# Side-chain swaps in a nanobody against a cyanobacterial STAS/SEC14 protein

A phenylalanine on one of the target's helices marked the site, with leucine, glycine and valine alongside it and strands bearing charged residues nearby. The target was a STAS/SEC14 domain-containing protein from Cyanophyceae, and the binder was a nanobody (VHH). All structures were predicted, and every outcome came from comparing modelled interfaces rather than from measurement.

Target sequence: MIRLLSMDANNVIGVLIKGNVNPKDFELVTNFIRGVEENYEFLRIYVEIEGIEGFSLETIIKEFEFTLSQFHRFEKEAIVIDTKLIESLENMKDLLVAGVKVKCFPFEDRCQARCWILS

Starting nanobody: QWQLVESGGGLVQAGGSLRLSCTASGFIFSKYFAAWYRQTAGNEREWVAFILTNGFAAYAKSVKGRFTISRDNAKNTVYLQMNSLKPEDTAVYYCATFPDDSDDDDDDHWGQGTPVTVSS

Numbering ran sequentially along each chain, without an antibody scheme. Each mutant was made from and compared with the parent, meaning the best design up to that point. All swaps were in the nanobody.

## Phe50→Tyr/Asp103→Met

Predicted affinity fell with Phe50→Tyr/Asp103→Met. In the parent, Phe50 in CDR2 lay against target Leu4, Leu28 and Phe32, while Asp103 in CDR3 only grazed target Arg110. The mutant could not be placed reliably, so its contacts were unknown. A hydroxyl may have been unwelcome among those nonpolar side chains, but either swap could have been responsible.

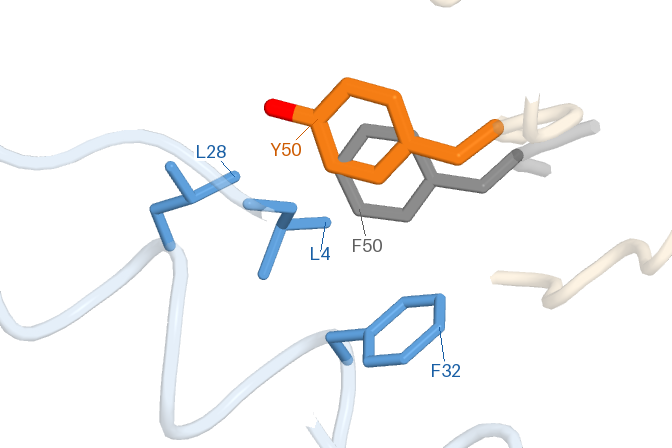
Phe50→Tyr, with the old side chain in gray, the new one in orange, and target Leu4, Leu28 and Phe32 in blue. Dashes in these pictures mark polar contacts in a single prediction; the text follows the consensus of the predictions, so the two can differ.

## Asp103→Glu/Asp107→Asn

The CDR3 mutant Asp103→Glu/Asp107→Asn underperformed in silico. Glu103 gave up the faint contact with target Arg110, and Asn107 brushed target Arg3 just as Asp107 had. These marginal contacts did not explain the decline.

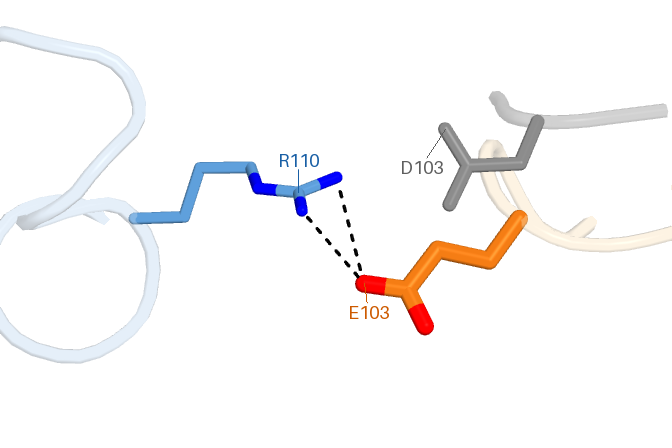
Asp103→Glu beside target Arg110.

## Ala34→Phe/Asp103→Tyr

Ala34→Phe/Asp103→Tyr lowered predicted affinity. Position 34 in CDR1 had no lasting contact with the target before or after, and Tyr103 found none either. Nearby, binder Ser102 lost its packing against target Leu16. One or both of the bulky rings may have disturbed the lie of CDR3.

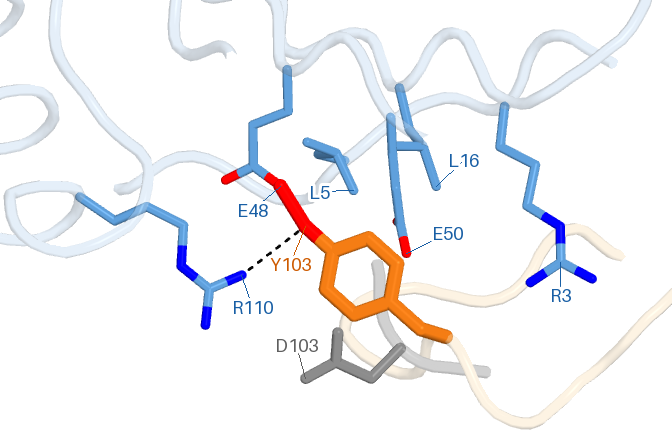
Asp103→Tyr with target residues including Leu16, Glu48 and Arg110.

## Phe56→Glu/Asp106→Gln

With Phe56→Glu/Asp106→Gln, predicted affinity fell steeply. Phe56 in CDR2 had covered target Asn10, Phe32 and Val36, and the backbone of Asp106 in CDR3 had hydrogen-bonded to target Arg3. No trustworthy pose emerged for the mutant. A carboxylate is costly to bury against a largely nonpolar patch, which made Glu56 a plausible cause.

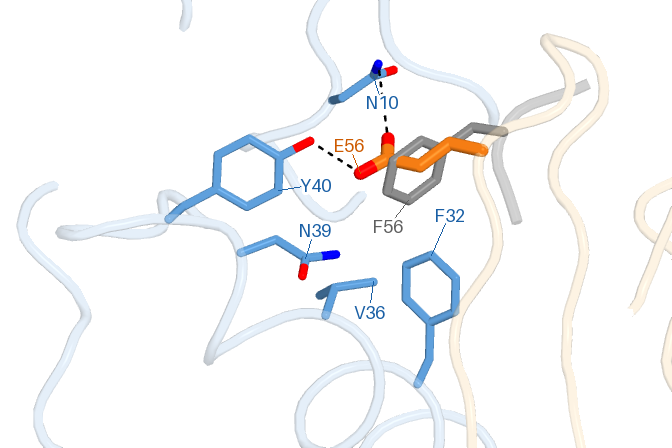
Phe56→Glu with target Asn10, Phe32, Val36, Asn39 and Tyr40.

## Ser102→Asp/Asp104→Gln

Ser102→Asp/Asp104→Gln, both in CDR3, underperformed the parent in silico. Ser102 had rested on target Leu16 and hydrogen-bonded to target Glu48 and Arg110. Asp102 kept the packing but lost those bonds and brought its charge close to target Glu50, probably a repulsive arrangement. At position 104, a backbone hydrogen bond to target Arg3 faded to a light touch. A new bond from binder Asp100 to the backbone of target Ser6 apparently did not compensate.

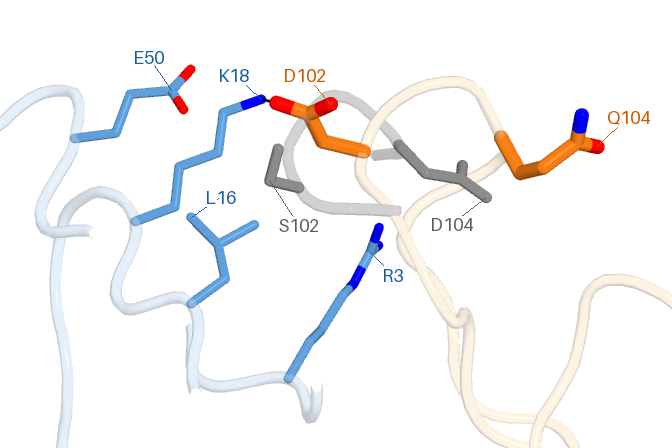
Ser102→Asp/Asp104→Gln, with the old binder laid onto the new pose, near target Arg3, Leu16, Lys18 and Glu50.

## Phe33→Ile/Ala58→Val

Predicted affinity rose with Phe33→Ile/Ala58→Val, and this mutant became the parent. In CDR2, Val58 kept alanine's contacts with target Phe32 and Gly35 and also reached Val36. Glycine leaves a hollow on a helix surface, which valine may have filled more fully. In CDR1, Ile33 touched only target Leu4, whereas phenylalanine had also spanned Leu5 and Ser6. The gain could not be assigned to either swap alone.

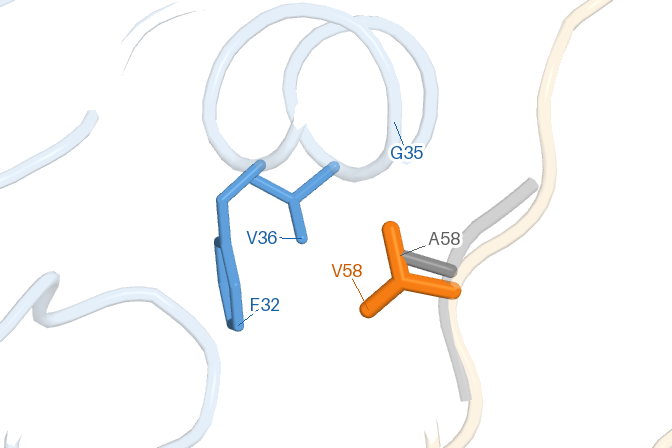
Ala58→Val against target Phe32, Gly35 and Val36.

## Ile33→Leu/Pro99→Met

Ile33→Leu/Pro99→Met underperformed by a wide margin in silico. Leu33 spread from target Leu4 onto Leu5 and Ser6, while Met99 in CDR3 lost proline's packing against target Arg3. The nanobody shifted: its framework Trp47 picked up target Lys24, Glu27 and Leu28, its Glu44 lost a salt bridge to Lys24, and its Phe50 left Asn31. Proline restricts the backbone, so removing it may have loosened the loop.

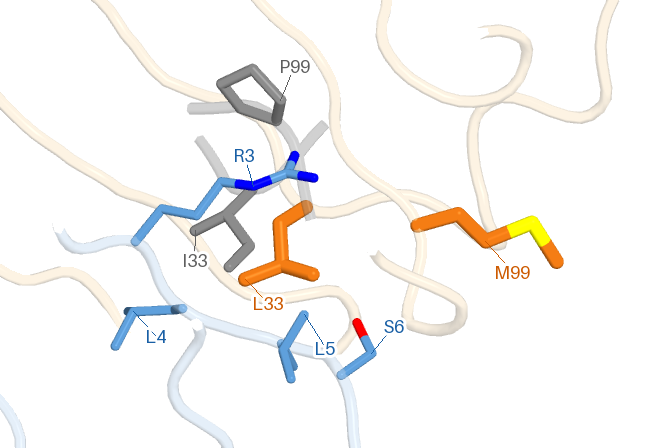
Ile33→Leu/Pro99→Met alongside target Arg3, Leu4, Leu5 and Ser6.

## Ile28→Thr/Asp100→Glu

Predicted affinity was essentially unchanged by Ile28→Thr/Asp100→Glu, and the parent was kept. Position 28 in CDR1 made no steady target contact in either form. In CDR3, Glu100 retained the hydrogen bond to target Ser6, added one to its backbone and lay against Leu5 and Ser6. Binder Asp108 also gained a salt bridge with target Arg3, yet the added contacts brought no net benefit.

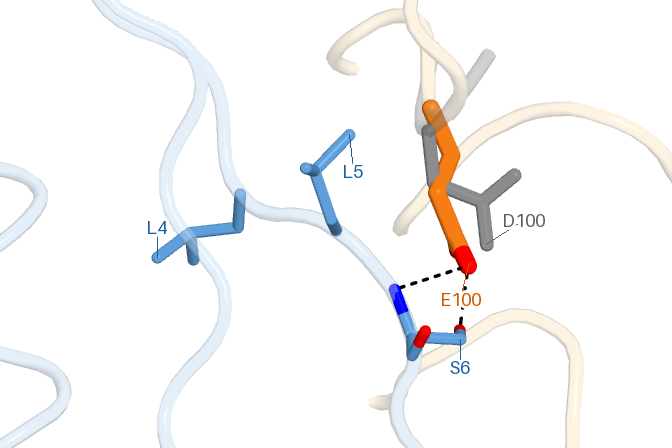
Asp100→Glu next to target Leu4, Leu5 and Ser6.

## Ile33→Phe/Asp100→Glu

The combination Ile33→Phe/Asp100→Glu reduced predicted affinity. Phe33 met target Leu4 as isoleucine had, and Glu100 kept the bond to target Ser6 while packing against it. Elsewhere, binder Phe50 lost target Asn31 and binder Phe98 lost target Leu28. Since Glu100 had been tolerated in the previous mutant, the larger ring at 33 was the likelier cause, perhaps by easing its neighbors off the helix.

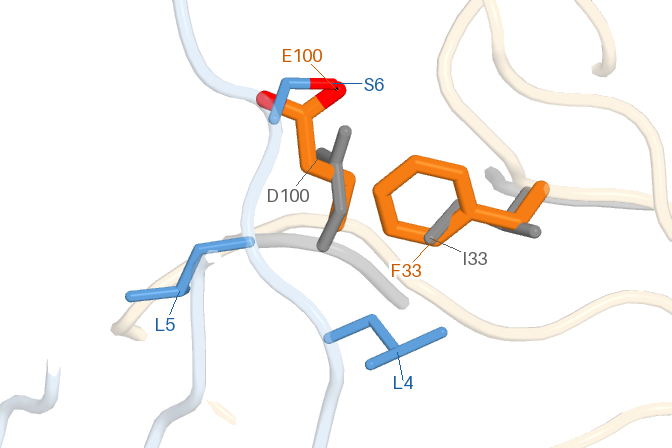
Ile33→Phe/Asp100→Glu with target Leu4, Leu5 and Ser6.

## Phe56→Asn/Ser102→Trp

In silico, Phe56→Asn/Ser102→Trp underperformed the parent. Asn56 hydrogen-bonded to target Asn10 but no longer reached Val36. Trp102 leaned on target Arg110, giving up serine's contacts with Leu16 and Glu48. The binder gained polar contacts to target Met7, Ser6 and Arg3, although its Asp106 lost the backbone bond to Arg3. Those gains seemed a poor exchange for the lost nonpolar packing.

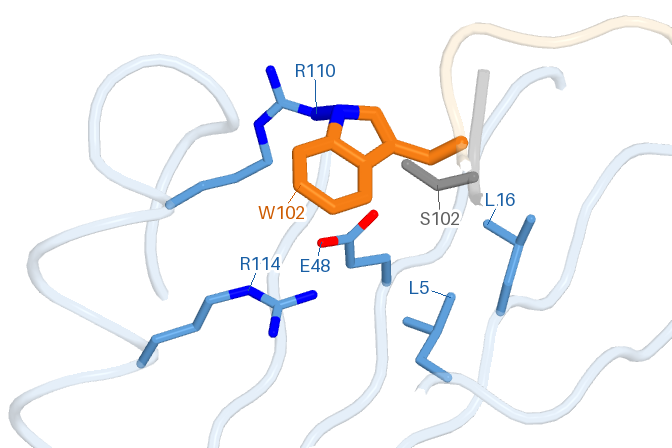
Ser102→Trp among target Leu5, Leu16, Glu48, Arg110 and Arg114.

## Ile33→Phe/Val58→Ile

Ile33→Phe/Val58→Ile brought a fall in predicted affinity. Phe33 stretched across target Leu4, Leu5 and Ser6, and Ile58 touched the same helix residues as valine. Binder Asp100 gained a backbone bond with target Ser6, but binder Phe50 lost target Leu28 and Asn31, and binder Phe56 lost target Val36. Extra bulk at either position may have propped CDR2 away from the helix.

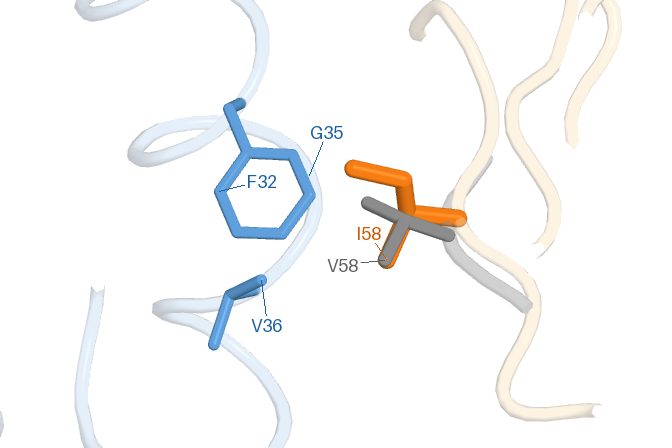
Val58→Ile facing target Phe32, Gly35 and Val36.

## Phe98→Leu/Asp100→Gln

The CDR3 mutant Phe98→Leu/Asp100→Gln outperformed the parent in silico, and both swaps were carried forward. Leu98 only skimmed target Leu28, where phenylalanine had packed, and Gln100 kept the hydrogen bond to target Ser6.

The larger change was at binder Asp101, which now paired backbone to backbone with target Leu4, rested on Leu5 and bonded to the backbone of Ser6. This seating plausibly outweighed the loss of binder Thr53's bond to target Ser6 and binder Lys64's salt bridge with target Glu38.

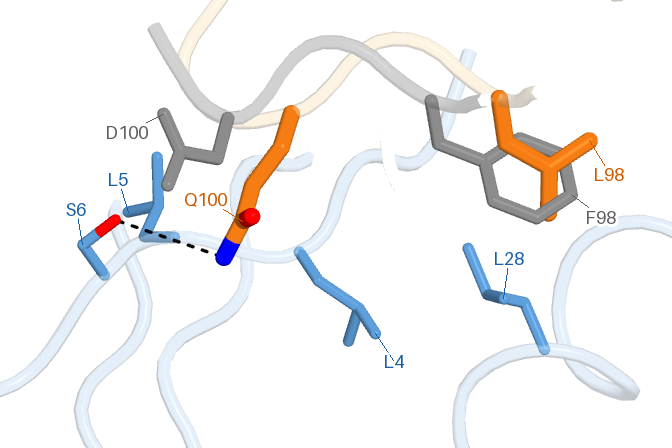
Phe98→Leu/Asp100→Gln with target Leu4, Leu5, Ser6 and Leu28.

## Phe50→Asn/Phe56→Pro

Predicted affinity dropped sharply with Phe50→Asn/Phe56→Pro. Between them, the rings had covered target Asn10, Leu28, Asn31, Phe32 and Val36. Asn50 now scarcely reached Leu28, and Pro56 only grazed Asn10. The smaller residues probably left much of the helix face uncovered, and proline may also have strained CDR2.

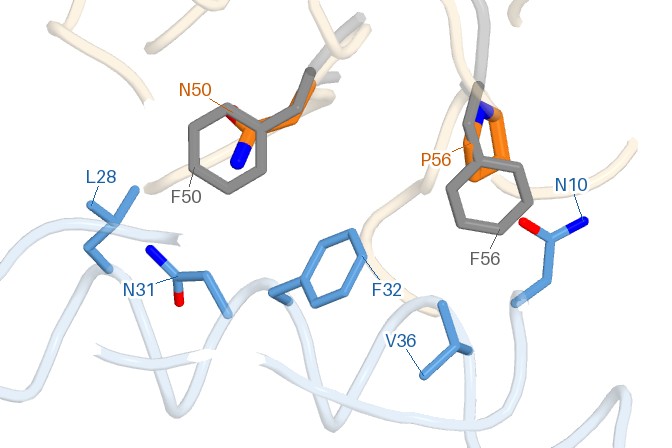
Phe50→Asn/Phe56→Pro opposite target Asn10, Leu28, Asn31, Phe32 and Val36.

## Phe56→Ser/Asp101→Asn

Phe56→Ser/Asp101→Asn greatly underperformed in silico, and the nanobody adopted a different pose. Ser56 held no stable contact with the target. Asn101 lost aspartate's hydrogen bonds to target Leu4 and Ser6, making only glancing contact with Leu5, Glu48 and Arg110. The helix and strand contacts were disrupted together, so their shares of the loss could not be separated.

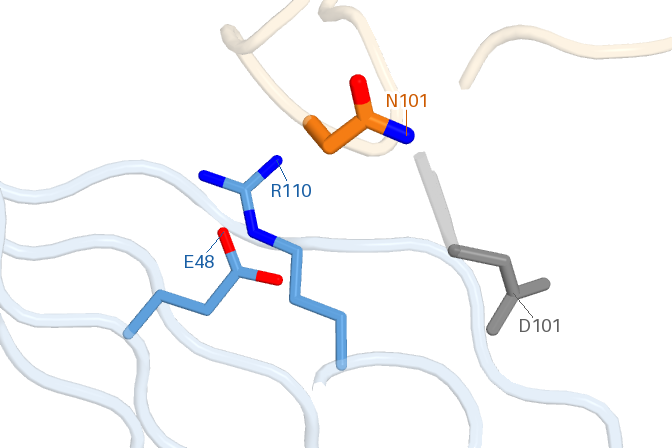
Asp101→Asn, with the old binder laid onto the new pose, near target Glu48 and Arg110.

## Asp101→Glu/Asp106→Asn

Predicted affinity declined after Asp101→Glu/Asp106→Asn. Glu101 exchanged the network at target Leu4, Leu5 and Ser6 for a bond from its backbone to Arg3, while Asn106 lost its own backbone bond to that arginine. Binder Asp103 also lost a backbone bond to target Lys18 and moved away from Glu50. Because position 101 kept its charge, side-chain length may have mattered there.

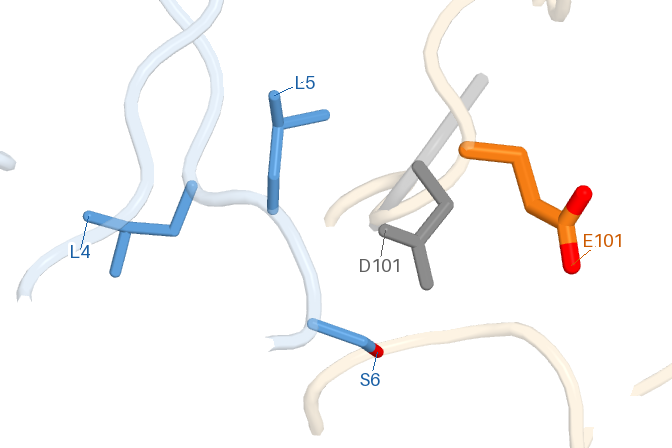
Asp101→Glu beside target Leu4, Leu5 and Ser6.

## Phe50→Met/Leu98→Phe

Phe50→Met/Leu98→Phe raised predicted affinity and was retained. Met50 touched target Leu28, Asn31 and Phe32 as the ring had, and the restored Phe98 again packed against Leu28. In the framework, Trp47 gained contact with target Gly35, Lys61 with target Glu38, and Lys64 with the backbone of Glu38. Flexible, nonpolar methionine may have let the helix settle closer, though Phe98 could equally have contributed.

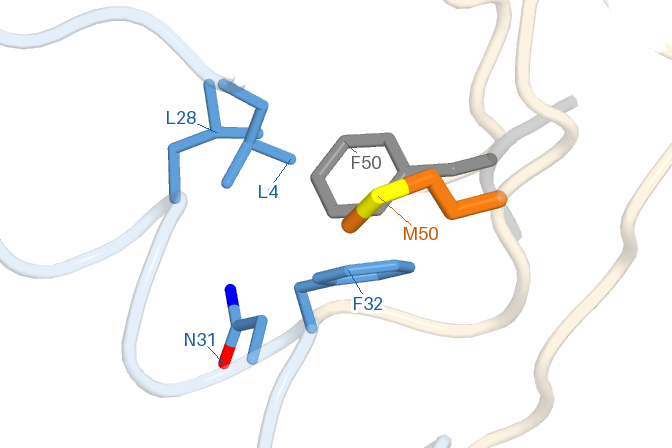
Phe50→Met with target Leu4, Leu28, Asn31 and Phe32.

## The final design and what the predictions favored

The last mutant ranked highest and far outperformed the starting nanobody in silico. It differed from the start by Phe33→Ile/Phe50→Met/Ala58→Val/Asp100→Gln.

Final nanobody: QWQLVESGGGLVQAGGSLRLSCTASGFIFSKYIAAWYRQTAGNEREWVAMILTNGFAVYAKSVKGRFTISRDNAKNTVYLQMNSLKPEDTAVYYCATFPQDSDDDDDDHWGQGTPVTVSS

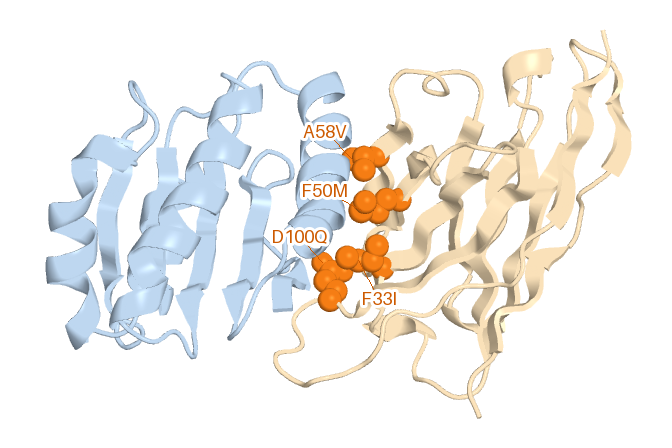
The whole final complex, with the target in pale blue, the binder in pale orange and the side chains that differ from the start as orange spheres.

Because swaps came in pairs, preferences at single positions remained inferences. Against the target helix around Phe32, the predictions favored a fitted nonpolar surface on the binder: methionine at 50, valine at 58, and rings at Phe56 and Phe98, supported by Trp47 and Leu52. Leucine at 98 also appeared in an improved mutant, so that preference was less certain. Over target Leu4, they favored isoleucine at binder position 33.

Along target Arg3 to Ser6, the predictions favored a CDR3 with rigid Pro99, neutral polar Gln100 and short Asp101, plus a backbone hydrogen bond from Asp106. Mutants that replaced binder Ser102 or Asp103 all ranked lower, although the contacts gave no clear reason for Asp103.

The changes to avoid, on these predictions, were polar residues at binder position 50, small or polar replacements for Phe56, added bulk at 33 or 102, an acid at 102 beside target Glu50, and loss of Pro99 or Asp101.